A minibinder for a metallo-hydrolase from Natranaerobius thermophilus

The target is an M20/M25/M40 family metallo-hydrolase from Natranaerobius thermophilus, possibly just one domain of it. Its site combines exposed strand edges with a largely nonpolar helical surface, bordered by charged loops.

The target sequence: MVGDKMGSLISEFDTQEILSFLRTLVEHESPSNNKEITNKLGNYLGQHFQQLGFDIEIIENKDYANHILASWGKGDTNILVLGHIDTVWEAGEIEERPFKIEGDKAYGPGVCDMKGGIAQGYFAAKKALDRGLSAQEKSINFLFTSDEEAGSLSSQSIIEKKAQNADVVLVLEPPVSPHGALRYRYV

The starting binder, 65 residues long: MAKVTIEKISENKIIITFSYESEEEDEEIELEDLLLQARAVAGALFPKKGISDEELKNFVKEIYQ

Computed backbone of the complex, before any changes:
């Protein structure tokens, strides 16, 4: 009998741990049009990836909150994981739509687009590293942008450059724009 | 409902997209789907460059079993 790494990873996820993190992400409101409060979420997220052992690059731009690049490993299999931290919800909406769990669902501004995906990515990375993902075989880059709901104007060239070098692109929430999706596919 | 789509762009490039199907911008996630997607993303970090079509098909089956 030999343990299946994939099956073991699956059976070991703790729903309550993921929900606790998701609540914190939702409570860090992140409107695309407010750099100051959205940067607080970006810094929080970067600190968590750094604690996992990722090297963190803060990518500043004129009009939007910082983009976060978290990098791990030196291998020749390049993985790009794409997400965004900004939402369409304005500050204060959390008071009208607080994070809550009712029955088998979680609710709150941005849970679906895309803070659930961020939590999924974070815990996936944590679990994979805990289970011996090889830094000599993999190069993993999480790119979290802050301008997706505004059209990715300051992040588009960064996404394209990273996607060109990637062997695998994991998209934690597909962009609504066909042009964005097409760019991932043509590089 | 959680969805994973896989597109092989070339022999050396794959895009895997993790999404929740909804007609409206959704303010809710099913807890089962959250767990399912986390393990799907974790699994997607392990395959090596050059995964075969058969291996990719088996990966999709494992996610949804």
């Amino acid at each position: 009998m030999v343990g299946d790494k994939m099956g073991s990873l699956i059976s070991e996820f703790d729903t309550q741990e993921i929900l606790s993190f998701l609540r914190t992400l939702v409570e860090h409101e992140s409107p695309s049009n407010n750099k100051e409060i959205t940067n607080k979420l970006g810094n929080y997220l970067g600190q968590h990836f750094q604690q996992l052992g990722f090297d963190i690059e803060i990518i500043e731009n004129k009009d939007y909150a910082n983009h976060i690049l978290a990098s791990w490993g030196k291998g020749d299999t390049n993985i790009l994981v794409l997400g965004h931290i900004d939402t369409v919800w304005e500050a204060g909406e959390i008071e009208e739509r607080p994070f809550k769990i009712e029955g088998d669902k979680a609710y709150g501004p941005g849970v679906c687009d895309m803070k659930g995906g961020i939590a999924q990515g974070y815990f996936a990375a944590k679990k994979a590293l805990d289970r011996g993902l090889s830094a000599q075989e993999k190069s993993i880059n999480f790119l979290f942008t802050s301008d997706e709901e505004a059209g990715s104007l300051s992040s588009q060239s960064i996404i394209e450059k990273k996607a060109q070098n990637a062997d695998v692109v994991l998209v934690l929430e597909p962009p609504v724009s066909p042009h964005g999706a097409l760019r991932y596919r043509y590089v | 409902m959680a969805k994973v789509t896989i597109e092989k762009i070339s022999e050396n490039k794959i895009i895997i997209t993790f999404s929740y199907e909804s007609e409206e911008e959704d303010e809710e996630i099913e807890l089962e789907d959250l767990l399912l997607q986390a393990r799907a993303v974790a699994g997607a970090l392990f395959p090596k460059k050059g995964i075969s079509d058969e291996e990719l098909k088996n990966f999709v089956k494992e996610i949804y079993q």

The binder's second strand pairs with target V169 and V171, its third strand pairs with target A106, and its first helix lies across target F13, Q120, A124 and A128. All structures here are computed, and each substitution's effect is inferred from the predicted interface rather than measured. Every variant is built on and compared with the best design so far, which we call the reference.

We begin with L36F, in the binder's first helix, which is expected to enhance affinity. Neither leucine nor phenylalanine keeps in touch with the target, although elsewhere binder I14 picks up a contact with target V168. The ring might help the helix settle within the binder, but the contacts offer no direct explanation. F36 is carried forward, and this variant becomes the reference.

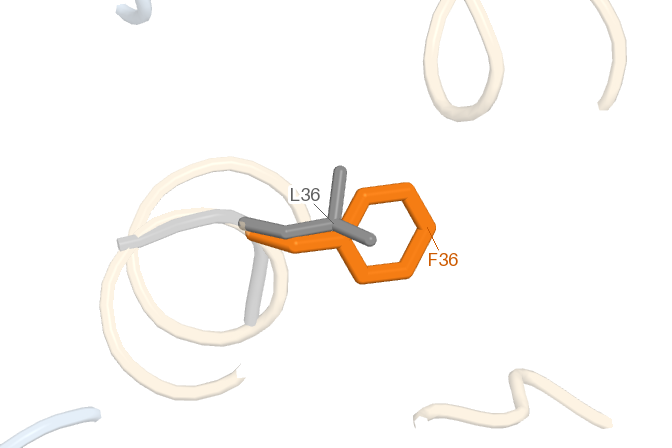
L36F, with the old side chain gray and the new one orange; target residues, blue in these close-ups, are too distant to appear here. Here and below, any dashes link polar atoms that lie close in one sampled model; the text follows the consensus of the predictions, so the two can differ.

P47I, in the loop after that helix, is also expected to enhance affinity. Proline and isoleucine both hydrogen-bond to target K138 through the backbone. Nearby, binder L45 trades target I79 for A124, while the contact between binder I14 and target V168 disappears. Removing proline's ring frees the backbone, which may let the end of the helix seat more comfortably. The reference now carries F36 and I47.

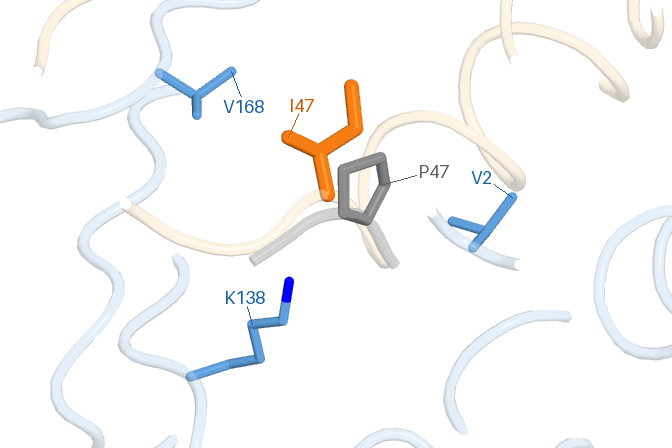
P47I with target V2, K138 and V168.

Next door, K48R leaves predicted affinity about the same. Arginine forms the salt bridge to target E137 that lysine already made, so either positive side chain seems to serve. The reference keeps lysine.

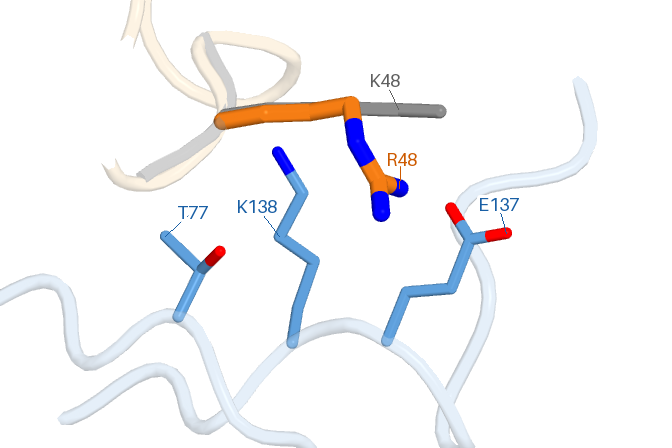
K48R with target T77, E137 and K138.

For E27V, in the loop before the binder's third strand, no real change in affinity is expected. Valine gives up the salt bridge to target R97, but still rests against target W89 and R97 and retains the backbone hydrogen bond to target G108. That suggests the charge adds little, and the glutamate stays.

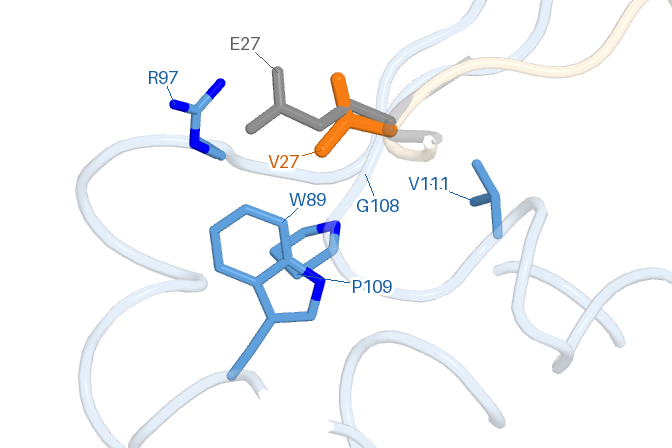
E27V with target W89, R97 and G108.

R39S, in the first helix, is expected neither to enhance nor to reduce affinity. Arginine leans on target F13 without a salt bridge. Serine keeps that contact, adds target L9 and I10, and hydrogen-bonds to the backbone of I10. Elsewhere, binder K49 gains a salt bridge to target D76, and binder I15 loses touch with target V169. These changes bring no net benefit, so serine is not adopted.

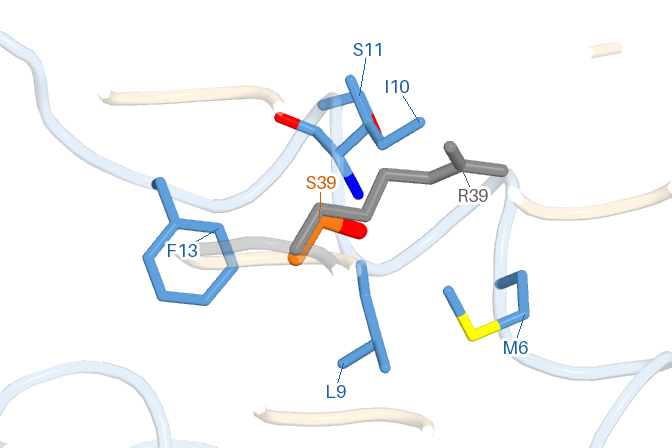
R39S with target L9, I10 and F13.

At the same position, R39L also holds predicted affinity level. Leucine meets target E12 as well as F13, a reasonable partner for a nonpolar side chain. Binder E32 reaches target M6, and binder L35 shifts from target T15 to L9 and I10, while binder I15 and Y20 lose contacts. The interface seems to rearrange without improving, and the reference stands.

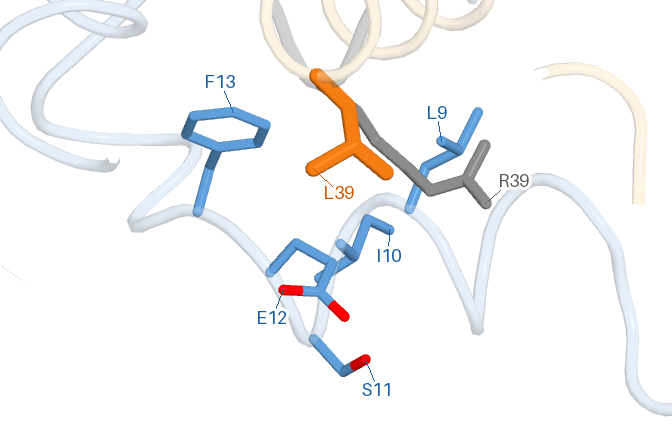
R39L with target E12 and F13.

In the binder's second strand, I16V has no appreciable effect on expected affinity. Valine preserves the backbone hydrogen bonds to target V169 and V171 and still touches target L170. Both residues are beta-branched and suit a strand, so isoleucine's extra carbon appears dispensable. The substitution is set aside.

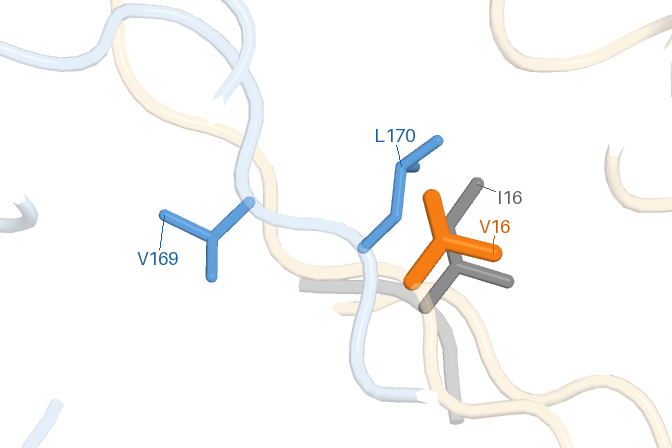
I16V with target V169 and L170.

With I29F, in the third strand, predicted affinity stays where it was. The backbone remains paired with target A106, and the larger ring reaches target V111 and G116. Meanwhile, binder Y20 loses its hydrogen bond to target Q120 and binder Q37 gains one. There is apparently room for a ring, but filling it earns nothing overall, and isoleucine remains.

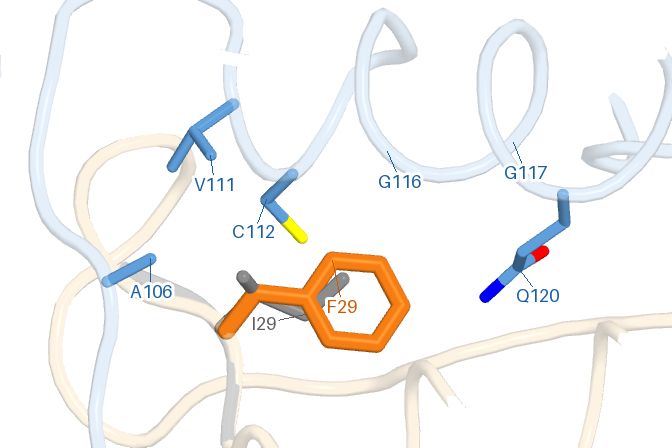
I29F with target A106, V111 and G116.

I14T, back in the second strand, is expected to leave affinity essentially unchanged. Like isoleucine, threonine engages target D167 and V169 through backbone hydrogen bonds. Those bonds need no particular side chain, which probably explains why a polar, strand-friendly residue is tolerated. We continue with isoleucine.

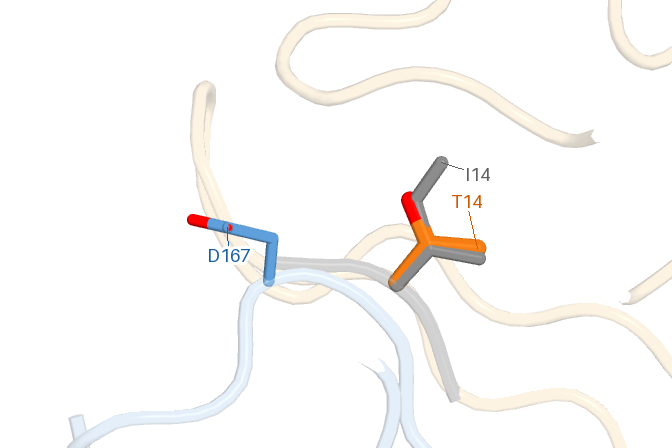
I14T with target D167.

F46L, at the end of the first helix, makes little difference to predicted affinity. Leucine keeps the backbone hydrogen bond to target K138 but loses the ring's contacts with target A128 and L133. Losing nonpolar contact often carries a cost, so this patch may be peripheral. The reference retains phenylalanine.

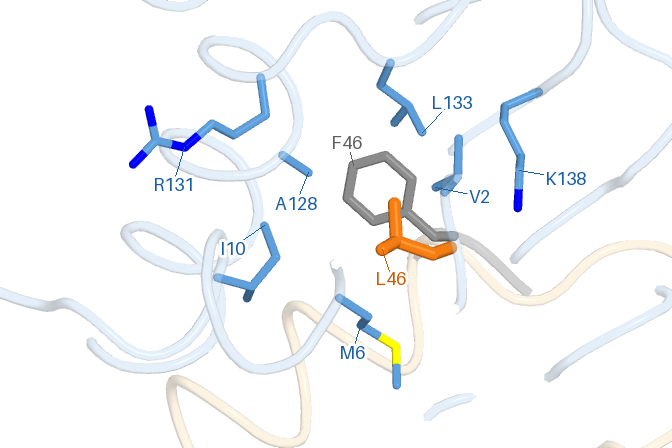
F46L with target A128, L133 and K138.

Expected affinity is likewise steady for E30N, in the third strand. Glutamate lies against target K105, whereas the shorter, neutral asparagine hydrogen-bonds to target D104. One modest interaction plausibly replaces another, and the change is not kept.

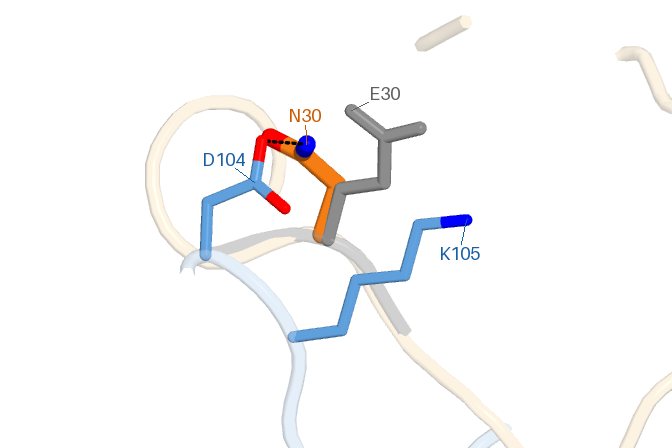
E30N with target D104 and K105.

T17I, in the second strand, is predicted to bind about as well as the reference. Threonine touches target V171 and P174, while isoleucine touches only V171. The more hydrophobic side chain finds no additional partner, which may be why it brings no advantage. Threonine stays.

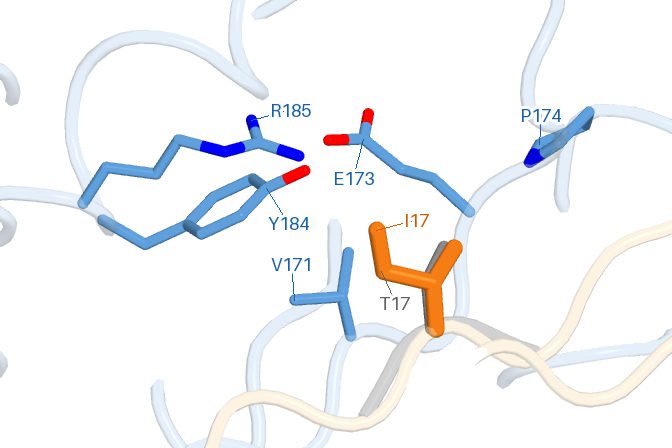
T17I with target V171 and P174.

E62R reverses a charge in the binder's second helix, with no meaningful shift in expected affinity. Glutamate lies against target G3, near the start of the target chain, and arginine has no lasting contact. This corner seems to contribute little, and the reference is unchanged.

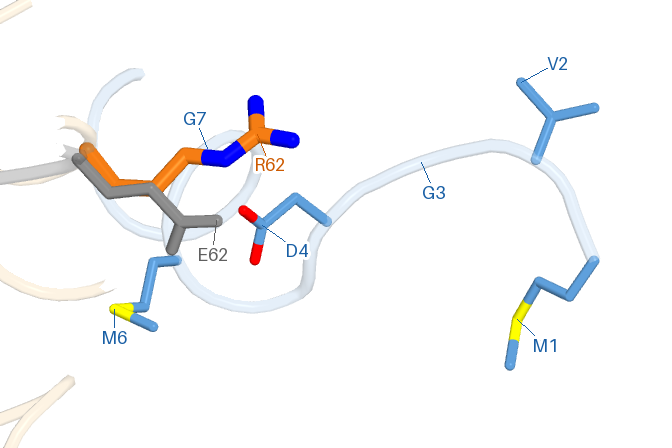
E62R with target V2, G3 and D4.

For I15V, in the second strand, predicted affinity again matches the reference. Valine keeps the contact with target V169 but no longer reaches target Y184. The V169 contact has itself come and gone in otherwise neutral variants, so this side chain may be only loosely engaged. Valine is not carried forward.

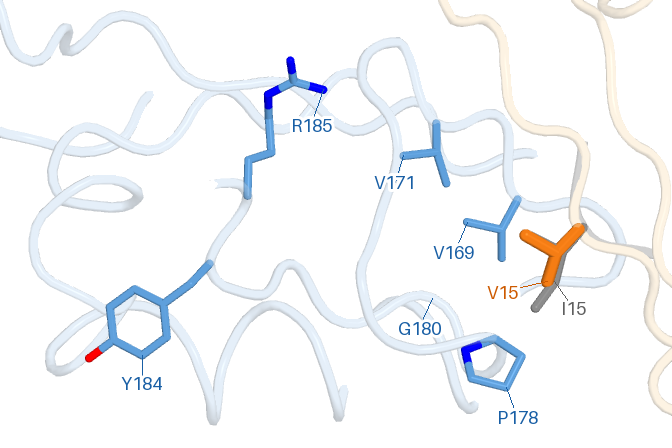
I15V with target V169 and Y184.

L35I, in the first helix, is expected to be neutral for affinity. Leucine touches target T15, and isoleucine adds target F13, while binder L31 gains a contact with target A106. Side chains of equal size and similar chemistry appear interchangeable here, so leucine remains.

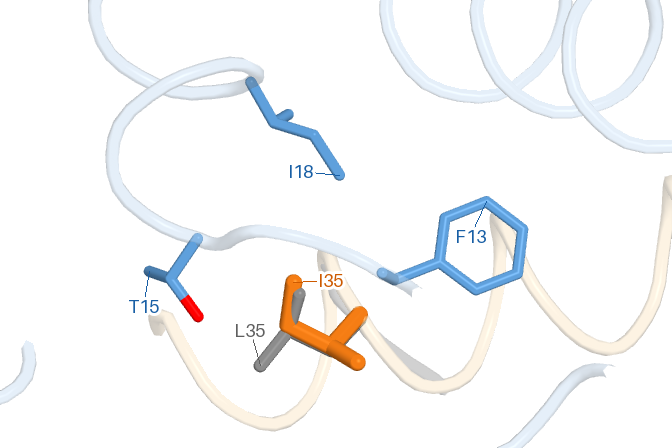
L35I with target F13 and T15.

R39Y produces no clear change in expected affinity. Tyrosine keeps arginine's contact with target F13 and extends to target L9 and E12, while binder L35 loses target T15. Charged, small polar, aliphatic and aromatic residues all fare alike at position 39, suggesting an accommodating edge of the site. Arginine is retained.

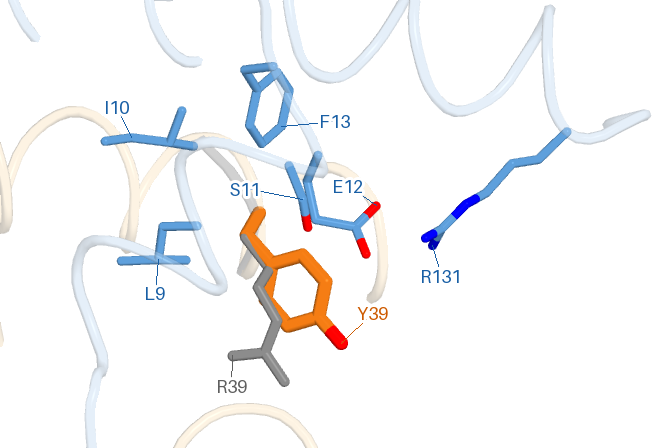
R39Y with target L9, E12 and F13.

The best design overall carries L36F and P47I. It is expected to have much higher affinity than the starting binder, and its interface is predicted with confidence.

Its sequence: MAKVTIEKISENKIIITFSYESEEEDEEIELEDLLFQARAVAGALFIKKGISDEELKNFVKEIYQ

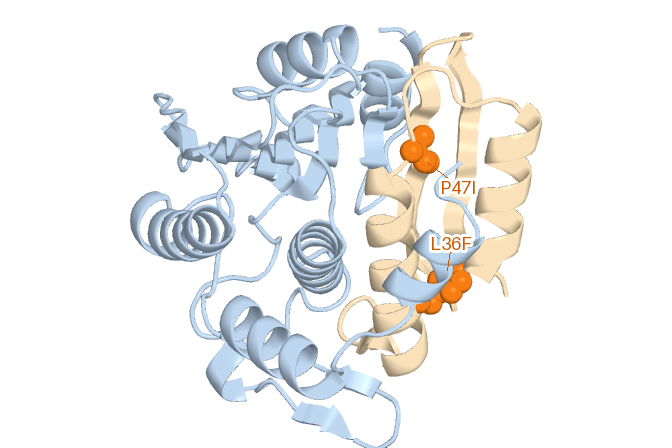
The final complex, with the target pale blue, the binder pale orange, and the side chains changed by L36F and P47I as orange spheres.

So what does this target want? The predictions favor a binder that pairs with both strand edges: binder I14, I16 and F18 along target D167 to V171, and binder E27, I29 and L31 along target D104 to G108. These hydrogen bonds use the backbone, and they survive every substitution tried at those positions. Strand-friendly side chains suit the paired strands, with nonpolar ones at 16 and 18 facing target L170 and L172.

Between these edges, the modelled interface uses a nonpolar helix face, with leucines at binder 31, 34 and 45 and smaller residues at 38, 41, 42 and 44. Around it, binder Y20 hydrogen-bonds to target Q120, binder E7 and E28 pair with target R185 and K105, and a positive residue at binder 48 meets target E137. Apart from 48, these positions were not varied, so their importance is inferred from the structure alone.

The predictions favor phenylalanine over leucine at binder 36 and isoleucine over proline at 47, perhaps because they help position that helix. No substitution tried is expected to clearly reduce affinity, so there is little to avoid beyond returning to those starting residues. Above all, avoid assuming that more contact means more predicted affinity: added contacts at binder 29, 35 and 39 bring no gain, whereas the favored substitutions make no new target contact of their own.